Client: My target is a LytR/CpsA/Psr regulator C-terminal domain-containing protein from an unclassified Frigoribacterium.

Target sequence: MASTFGLSACSRDTFEERFASQLLIASDIGLDDSDSVAAVSGTGGGPTPTTLKYFLEGTDVGEEVAQGLTDAGFTADDSLNQVWEREKGGLHQLVVLTPYSSDESFAIERGTSDERYVASDDGIRVTIA

Starting nanobody, numbered sequentially: QVQLVESGGGLVQAGGSLRLSCAASGRTSSLLTMGWFRQAPGKEREFVAAILWTGGRTYYADSVKGRFTISRDNAKNTVYLQMNSLKPEDTAVYYCAADDTVWYEGFEFEVAYWGQGTQVTVSS

The predicted pose of the binder on its target:
Amino acid sequence: MASTFGLSACSRDTFEERFASQLLIASDIGLDDSDSVAAVSGTGGGPTPTTLKYFLEGTDVGEEVAQGLTDAGFTADDSLNQVWEREKGGLHQLVVLTPYSSDESFAIERGTSDERYVASDDGIRVTIA
Amino acid sequence: QVQLVESGGGLVQAGGSLRLSCAASGRTSSLLTMGWFRQAPGKEREFVAAILWTGGRTYYADSVKGRFTISRDNAKNTVYLQMNSLKPEDTAVYYCAADDTVWYEGFEFEVAYWGQGTQVTVSS
Repeated sequence: MASTFGLSACSRDTFEERFASQLLIASDIGLDDSDSVAAVSGTGGGPTPTTLKYFLEGTDVGEEVAQGLTDAGFTADDSLNQVWEREKGGLHQLVVLTPYSSDESFAIERGTSDERYVASDDGIRVTIA
Repeated sequence: QVQLVESGGGLVQAGGSLRLSCAASGRTSSLLTMGWFRQAPGKEREFVAAILWTGGRTYYADSVKGRFTISRDNAKNTVYLQMNSLKPEDTAVYYCAADDTVWYEGFEFEVAYWGQGTQVTVSS
């Protein structure tokens, strides 16, 4: 039996509400329309939902993602421009950018170890919390 | 697979300090969050502290804020929990936890990887 946790004692949204919020954020920052997306994980294929992640490959994906985040009203929280946050509709929203290199591999779905994205180029993992 | 190994637990008098360590090994390159939970006898496991591997952002449960500090050493794939001003209420098994997703305020989450736990006992 999987246990769920929260970082604070405040009321918590359901998984369905969280996933809906993540999809809206992905749309707001332009990931739905991006030709740079090589893989997406966390779309609900496994037994337990997790954060939504987009894997973008290409030379200019960092600039593309940063522009999308800026246009959607996010601001960078750190000196490396990797943690981005926004207040919208009473929600504190967070997007984390993690660079990766070609040949790194990542699980596509939590709970299945056999399905993996293997990077064919350097890229950015966009994690929508 | 990721394996987490805790160390540093023990017996300490109230007001004292301990430092816990958790070393991660295996497929660690995908990890985004590491942290600590604790479980006292007869109670449910509860969140203590977390740190994002990227950017170093930290989170604390209200009950430990100001007394505990989480930190990381990326070169050793290790996180630390510095526990100061310990109280008998802090007595518990402390578990290292890690995940390849971001743990975030406002939403519930599950934990992908757990350590075996290390006992902390604070005597009055």

Consultant: All structures and binding changes here are computed predictions, unconfirmed by measurement.

Client: Does W103I, in the binder's CDR3, sacrifice binding strength?

Consultant: Yes, predicted strength falls sharply. Trp103 only grazes target Leu7, yet with isoleucine no reliable complex emerges. So small a contact cannot explain this; the large ring may support the loop's shape.

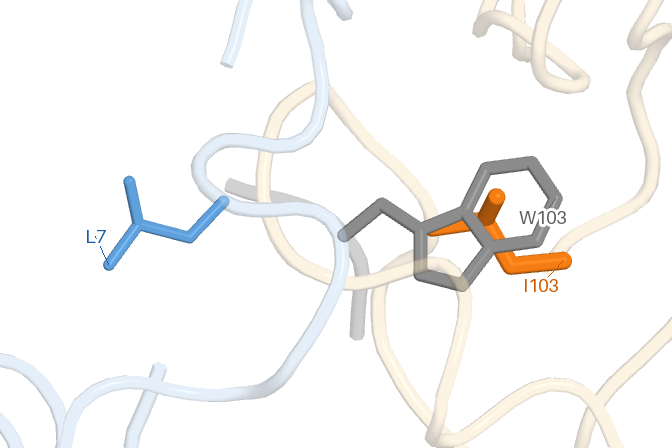
W103I beside target Leu7, with the old side chain gray, the new one orange and target residues blue. Dashes in these pictures mark polar contacts in a single prediction; the text follows the consensus of the predictions, so the two can differ.

Client: Would L52V, in CDR2, be a gain or a loss?

Consultant: A large predicted loss. Leu52 just brushes target Val96, and the shorter valine leaves the binding pose uncertain. Perhaps leucine braces the binder's own loops.

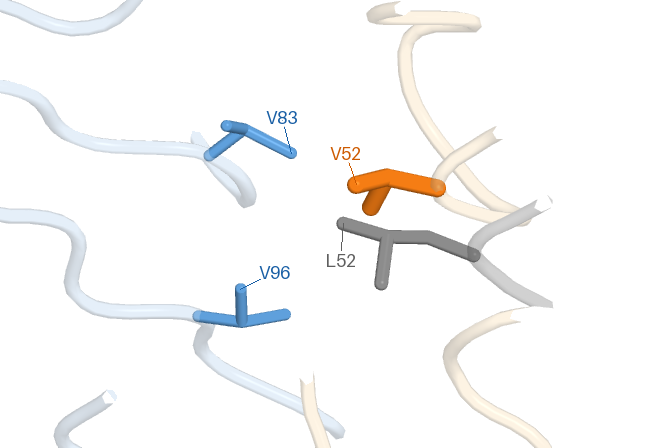
L52V with target Val83 and Val96.

Client: If CDR3 carried V111I, would binding get stronger?

Consultant: No, it is expected to stay about the same. Val111 rests against target Phe5, whereas isoleucine merely skims target Arg110. The extra carbon brings no evident benefit, so the parent sequence stays.

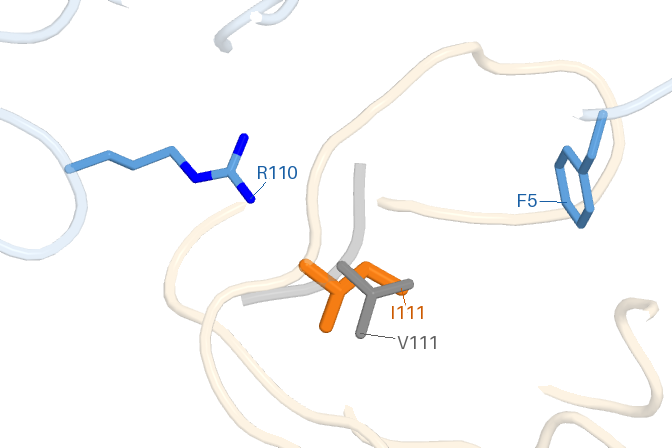
V111I with target Phe5 and Arg110.

Client: My colleague thinks the CDR3 variant Y104S binds more poorly than the parent sequence. Is that true?

Consultant: No, predicted binding is comparable. Tyr104 lies against target His92, Leu94 and Ala129, while serine finds no lasting partner. The binder shifts, bringing its Leu32 onto target Val96 and its Val102 onto target Leu94, which may compensate. We keep the parent sequence.

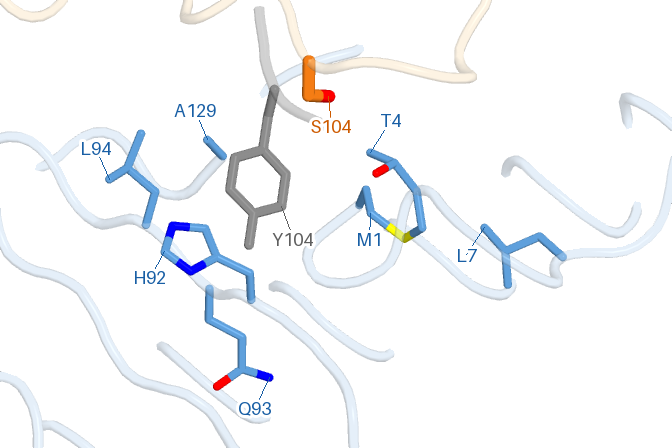
Y104S with target residues including His92, Leu94 and Ala129.

Client: Does G55S, in CDR2, make this a better binder?

Consultant: No, a worse one in the predictions. Gly55 sits lightly against target Asp78, Gln82 and Val83, and serine gives no dependable pose. There may be little room for a side chain, or the turn may need glycine's flexibility.

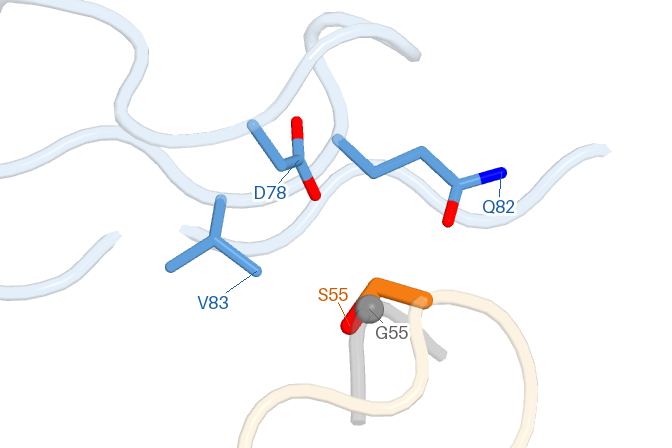
G55S with target Asp78, Gln82 and Val83.

Client: I'm curious whether D100S, F107W, V111N and A112S, all in CDR3, leave the target bound more firmly.

Consultant: No, far less firmly, as modelled. Originally, the backbone of Asp100 hydrogen-bonds to target Lys53, Phe107 and Val111 lean on target Arg18 and Phe5 respectively, and Ala112 grazes target Arg110. The variant has no convincing pose, and no single substitution can be blamed.

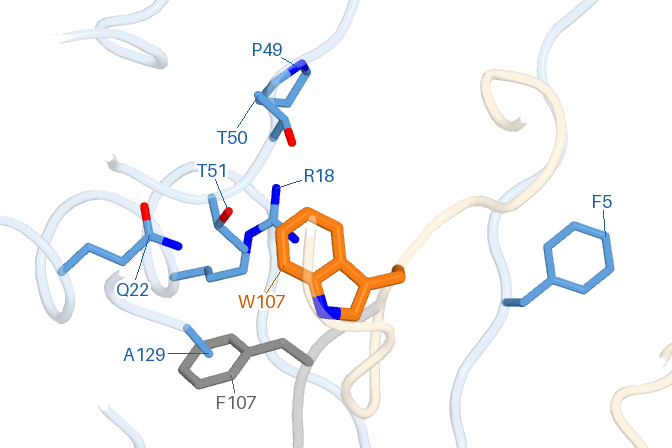
F107W, with the variant laid onto the earlier pose, near target Phe5, Arg18 and Pro49.

Client: Does combining S30D in CDR1 with Y104R, F107E and F109Y in CDR3 sacrifice strength?

Consultant: No, predicted strength improves, and this becomes the parent sequence. Ser30 had a backbone hydrogen bond to target Arg125; Asp30 forms a salt bridge with target Arg116 and bonds to the backbone of target Ala107. Glu107 turns phenylalanine's packing against target Arg18 into a salt bridge and adds a backbone bond with target Leu7.

Arg104 hydrogen-bonds to the backbone of target His92, though it lies near the like-charged target Arg18. Tyr109 keeps the backbone bond with target Phe5 and trades packing on target Gly6 and Leu7 for Pro49. Pairing acids with arginines plausibly helps, but the credit belongs to the group.

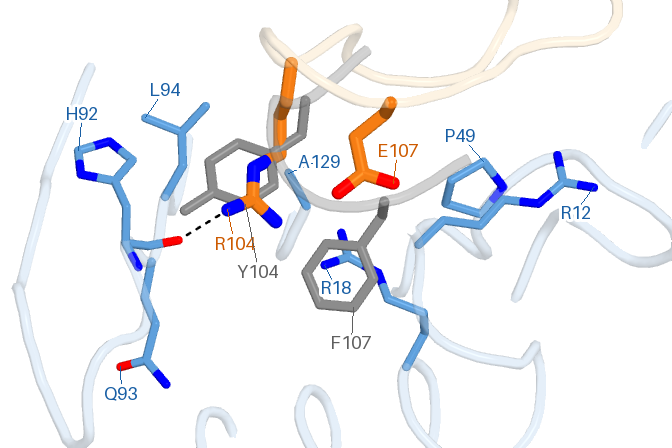
Y104R and F107E with target residues including Arg18, Pro49, His92 and Ala129.

Client: Would S29W in CDR1, with T101N, W103F and Y113Q in CDR3, be a gain or a loss?

Consultant: A large computed loss. Trp29 retains serine's contacts with target Ser105, Phe106 and Arg125, and Asn101 adds a bond to the backbone of target Thr50. Position 113 has no stable contact either way. However, Phe103 loses the hold that Trp103 has on target Phe5 in the parent sequence. The pose moves, and the binder's framework residues Phe37 and Phe47 leave Phe5 too. Disrupting this aromatic cluster may be the cost, though no substitution is isolated.

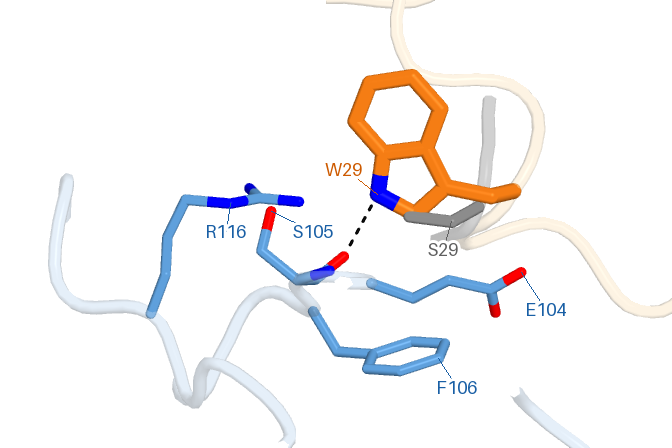
S29W with target Glu104, Ser105, Phe106 and Arg116.

Client: With L32D in CDR1, R57K in CDR2, and D100W and W103D in CDR3, would binding get stronger?

Consultant: No, it is predicted to weaken greatly, with no trustworthy pose. In the parent sequence, Leu32 makes only glancing contacts, Arg57 pairs with target Asp77 and Glu85, Asp100 pairs with target Arg110, and Trp103 meets target Phe5. Replacing Trp103 again accompanies a steep decline, but any of the four could contribute.

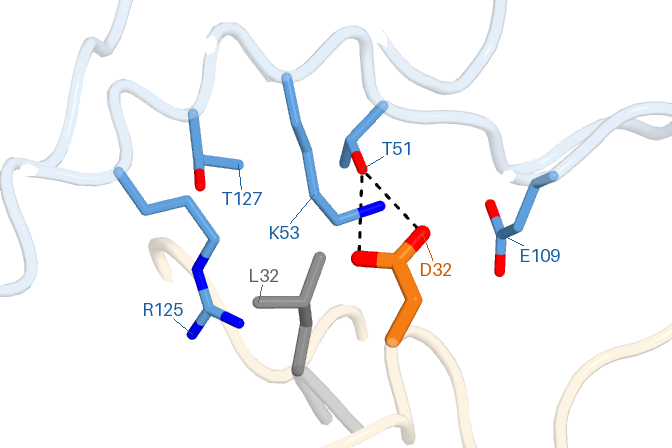
L32D with target residues including Lys53, Arg125 and Thr127.

Client: Is my colleague right that E110D, in CDR3, binds more poorly?

Consultant: No, modelled binding is comparable. The shorter aspartate keeps the backbone bond to target Arg110 but gives up glutamate's contacts with target Ala2, Pro47 and Thr48. Nearby backbone bonds to target Phe5 and Leu7 disappear, while binder Asp100 regains one to target Lys53, perhaps offsetting them. The parent sequence stands.

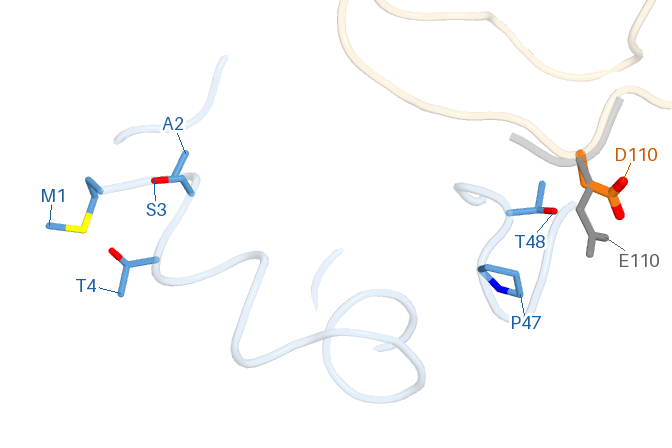
E110D with target residues including Ala2, Pro47 and Thr48.

Client: Do T101N, V102I, E107I and E110D together in CDR3 make a better binder?

Consultant: No, it is predicted to be about the same, so we leave them out. Asn101 adds a hydrogen bond to target Thr50, and Ile102 reaches target Val96 as well as valine's partners, Thr127 and Ala129. Ile107 loses the salt bridge to target Arg18, and Asp110 again retains only its backbone bond. Gains and losses may cancel, and that salt bridge appears dispensable in this combination.

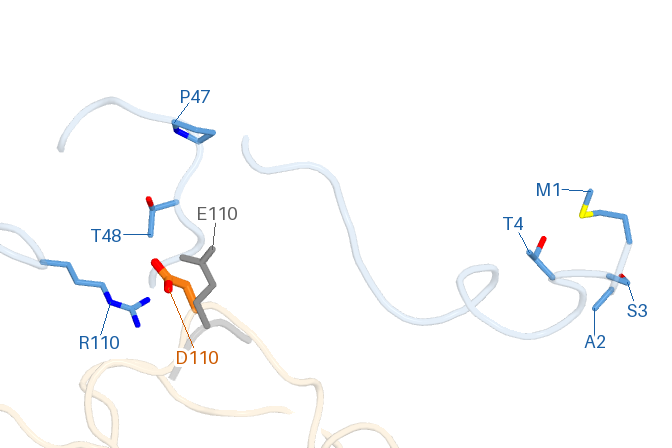
E110D in this combination, with target residues including Pro47, Thr48 and Arg110.

Client: I'd like to know whether L32E, in CDR1, holds the target more firmly.

Consultant: Yes, more firmly in the predictions, and we carry it forward. Leucine hardly engages target Lys53, Arg125 and Thr127. Glutamate forms salt bridges with the first two and a hydrogen bond with the third, so it seems to suit this positive, polar patch on the target's strands. The earlier L32D variant fared badly, but aspartate is shorter and came with three other substitutions.

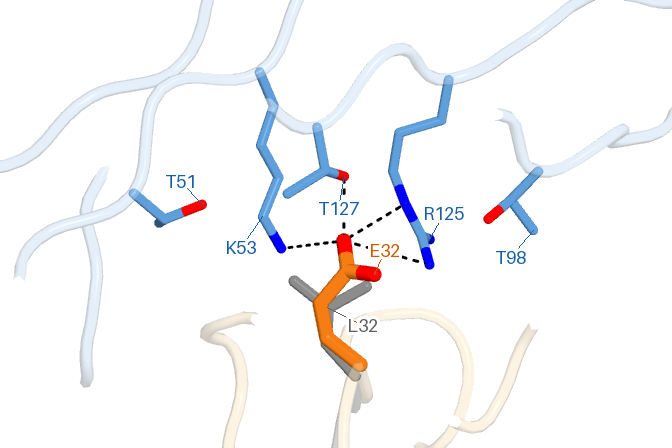
L32E with target residues including Lys53, Arg125 and Thr127.

Client: Does T101R, in CDR3, sacrifice binding strength?

Consultant: No, computed strength improves, giving a new parent sequence. Arginine keeps threonine's contact with target Thr51 and also lies against target Arg110. The like charges make this surprising. Perhaps the added packing outweighs repulsion, with the binder's Asp99 and Asp100 tempering the charge.

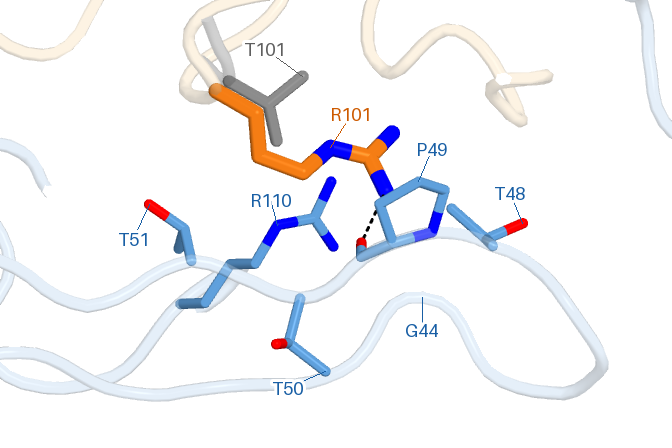
T101R with target residues including Thr51 and Arg110.

Client: Would R57G, in CDR2, be a gain or a loss?

Consultant: A predicted loss. Arg57 forms salt bridges with target Asp77 and Glu85, whereas glycine only brushes target Val83. The binder shifts, and its Asp99 also loses a salt bridge to target Arg110. The arginine probably helps hold the binder in position through that acidic pair.

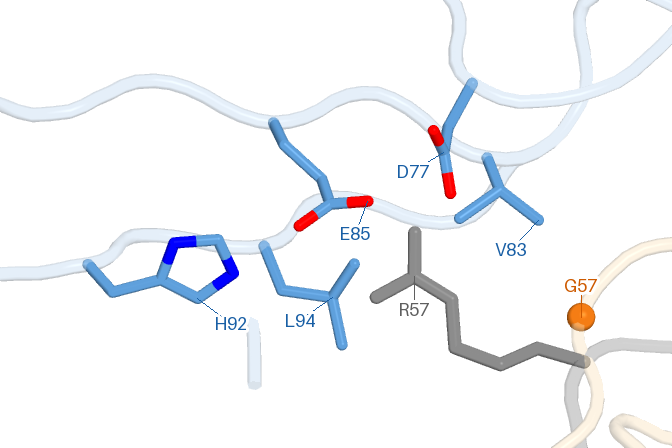
R57G with target residues including Asp77, Val83 and Glu85.

Client: If CDR1 carried D30H, would binding get stronger?

Consultant: No, it is expected to weaken greatly. Asp30 has a salt bridge with target Arg116 and hydrogen bonds with target Ala107 and Lys53. Histidine retains only a faint touch on Lys53. Being bulkier and lacking the negative charge, it seems a poor match for this basic site.

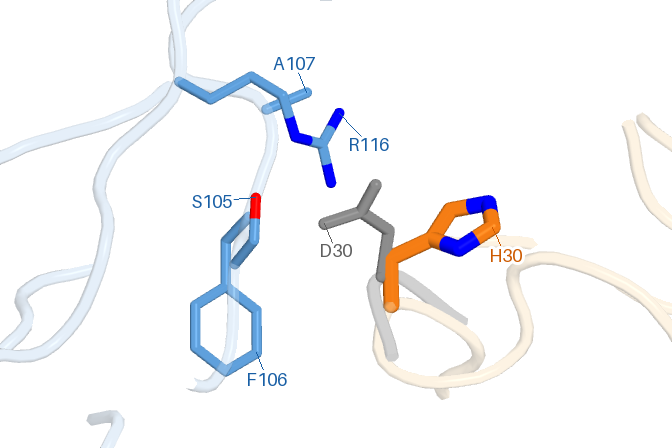
D30H with target Ser105, Phe106, Ala107 and Arg116.

Client: Which design is best overall?

Consultant: The one carrying S30D, L32E, T101R, Y104R, F107E and F109Y. Its interface is modelled with confidence, and its predicted binding is far better than the starting design's.

Final sequence: QVQLVESGGGLVQAGGSLRLSCAASGRTSDLETMGWFRQAPGKEREFVAAILWTGGRTYYADSVKGRFTISRDNAKNTVYLQMNSLKPEDTAVYYCAADDRVWREGEEYEVAYWGQGTQVTVSS

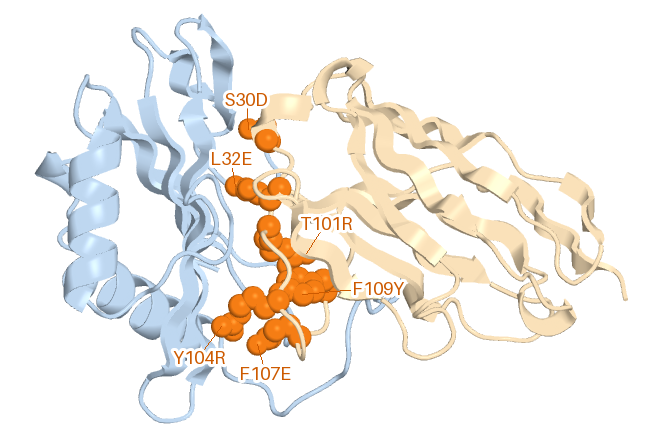
The final complex, with the target pale blue, the binder pale orange and side chains that differ from the start as orange spheres.

Client: What does this target want from a binder?

Consultant: The predictions chiefly favor matched charges. In CDR1, they favor Asp30 and Glu32 facing target Arg116, Lys53 and Arg125. In CDR2, they favor Arg57 against target Asp77 and Glu85. In CDR3, the binder's Asp99 and Asp100 meet target Arg110, with a long arginine at 101 packing alongside. Binder Glu107 and Glu108 pair with target Arg18 and Arg12, although 107 seems replaceable.

Nonpolar contacts complete the interface: binder Val102 on target Leu94 and Val96, and binder Phe37 on target Phe5. Binder positions 104 and 110 look more tolerant.

The predictions disfavor histidine at binder position 30 and glycine at 57. They also favor leaving Leu52, Gly55 and Trp103 alone, since a residue that scarcely touches the target may still shape the loops that do.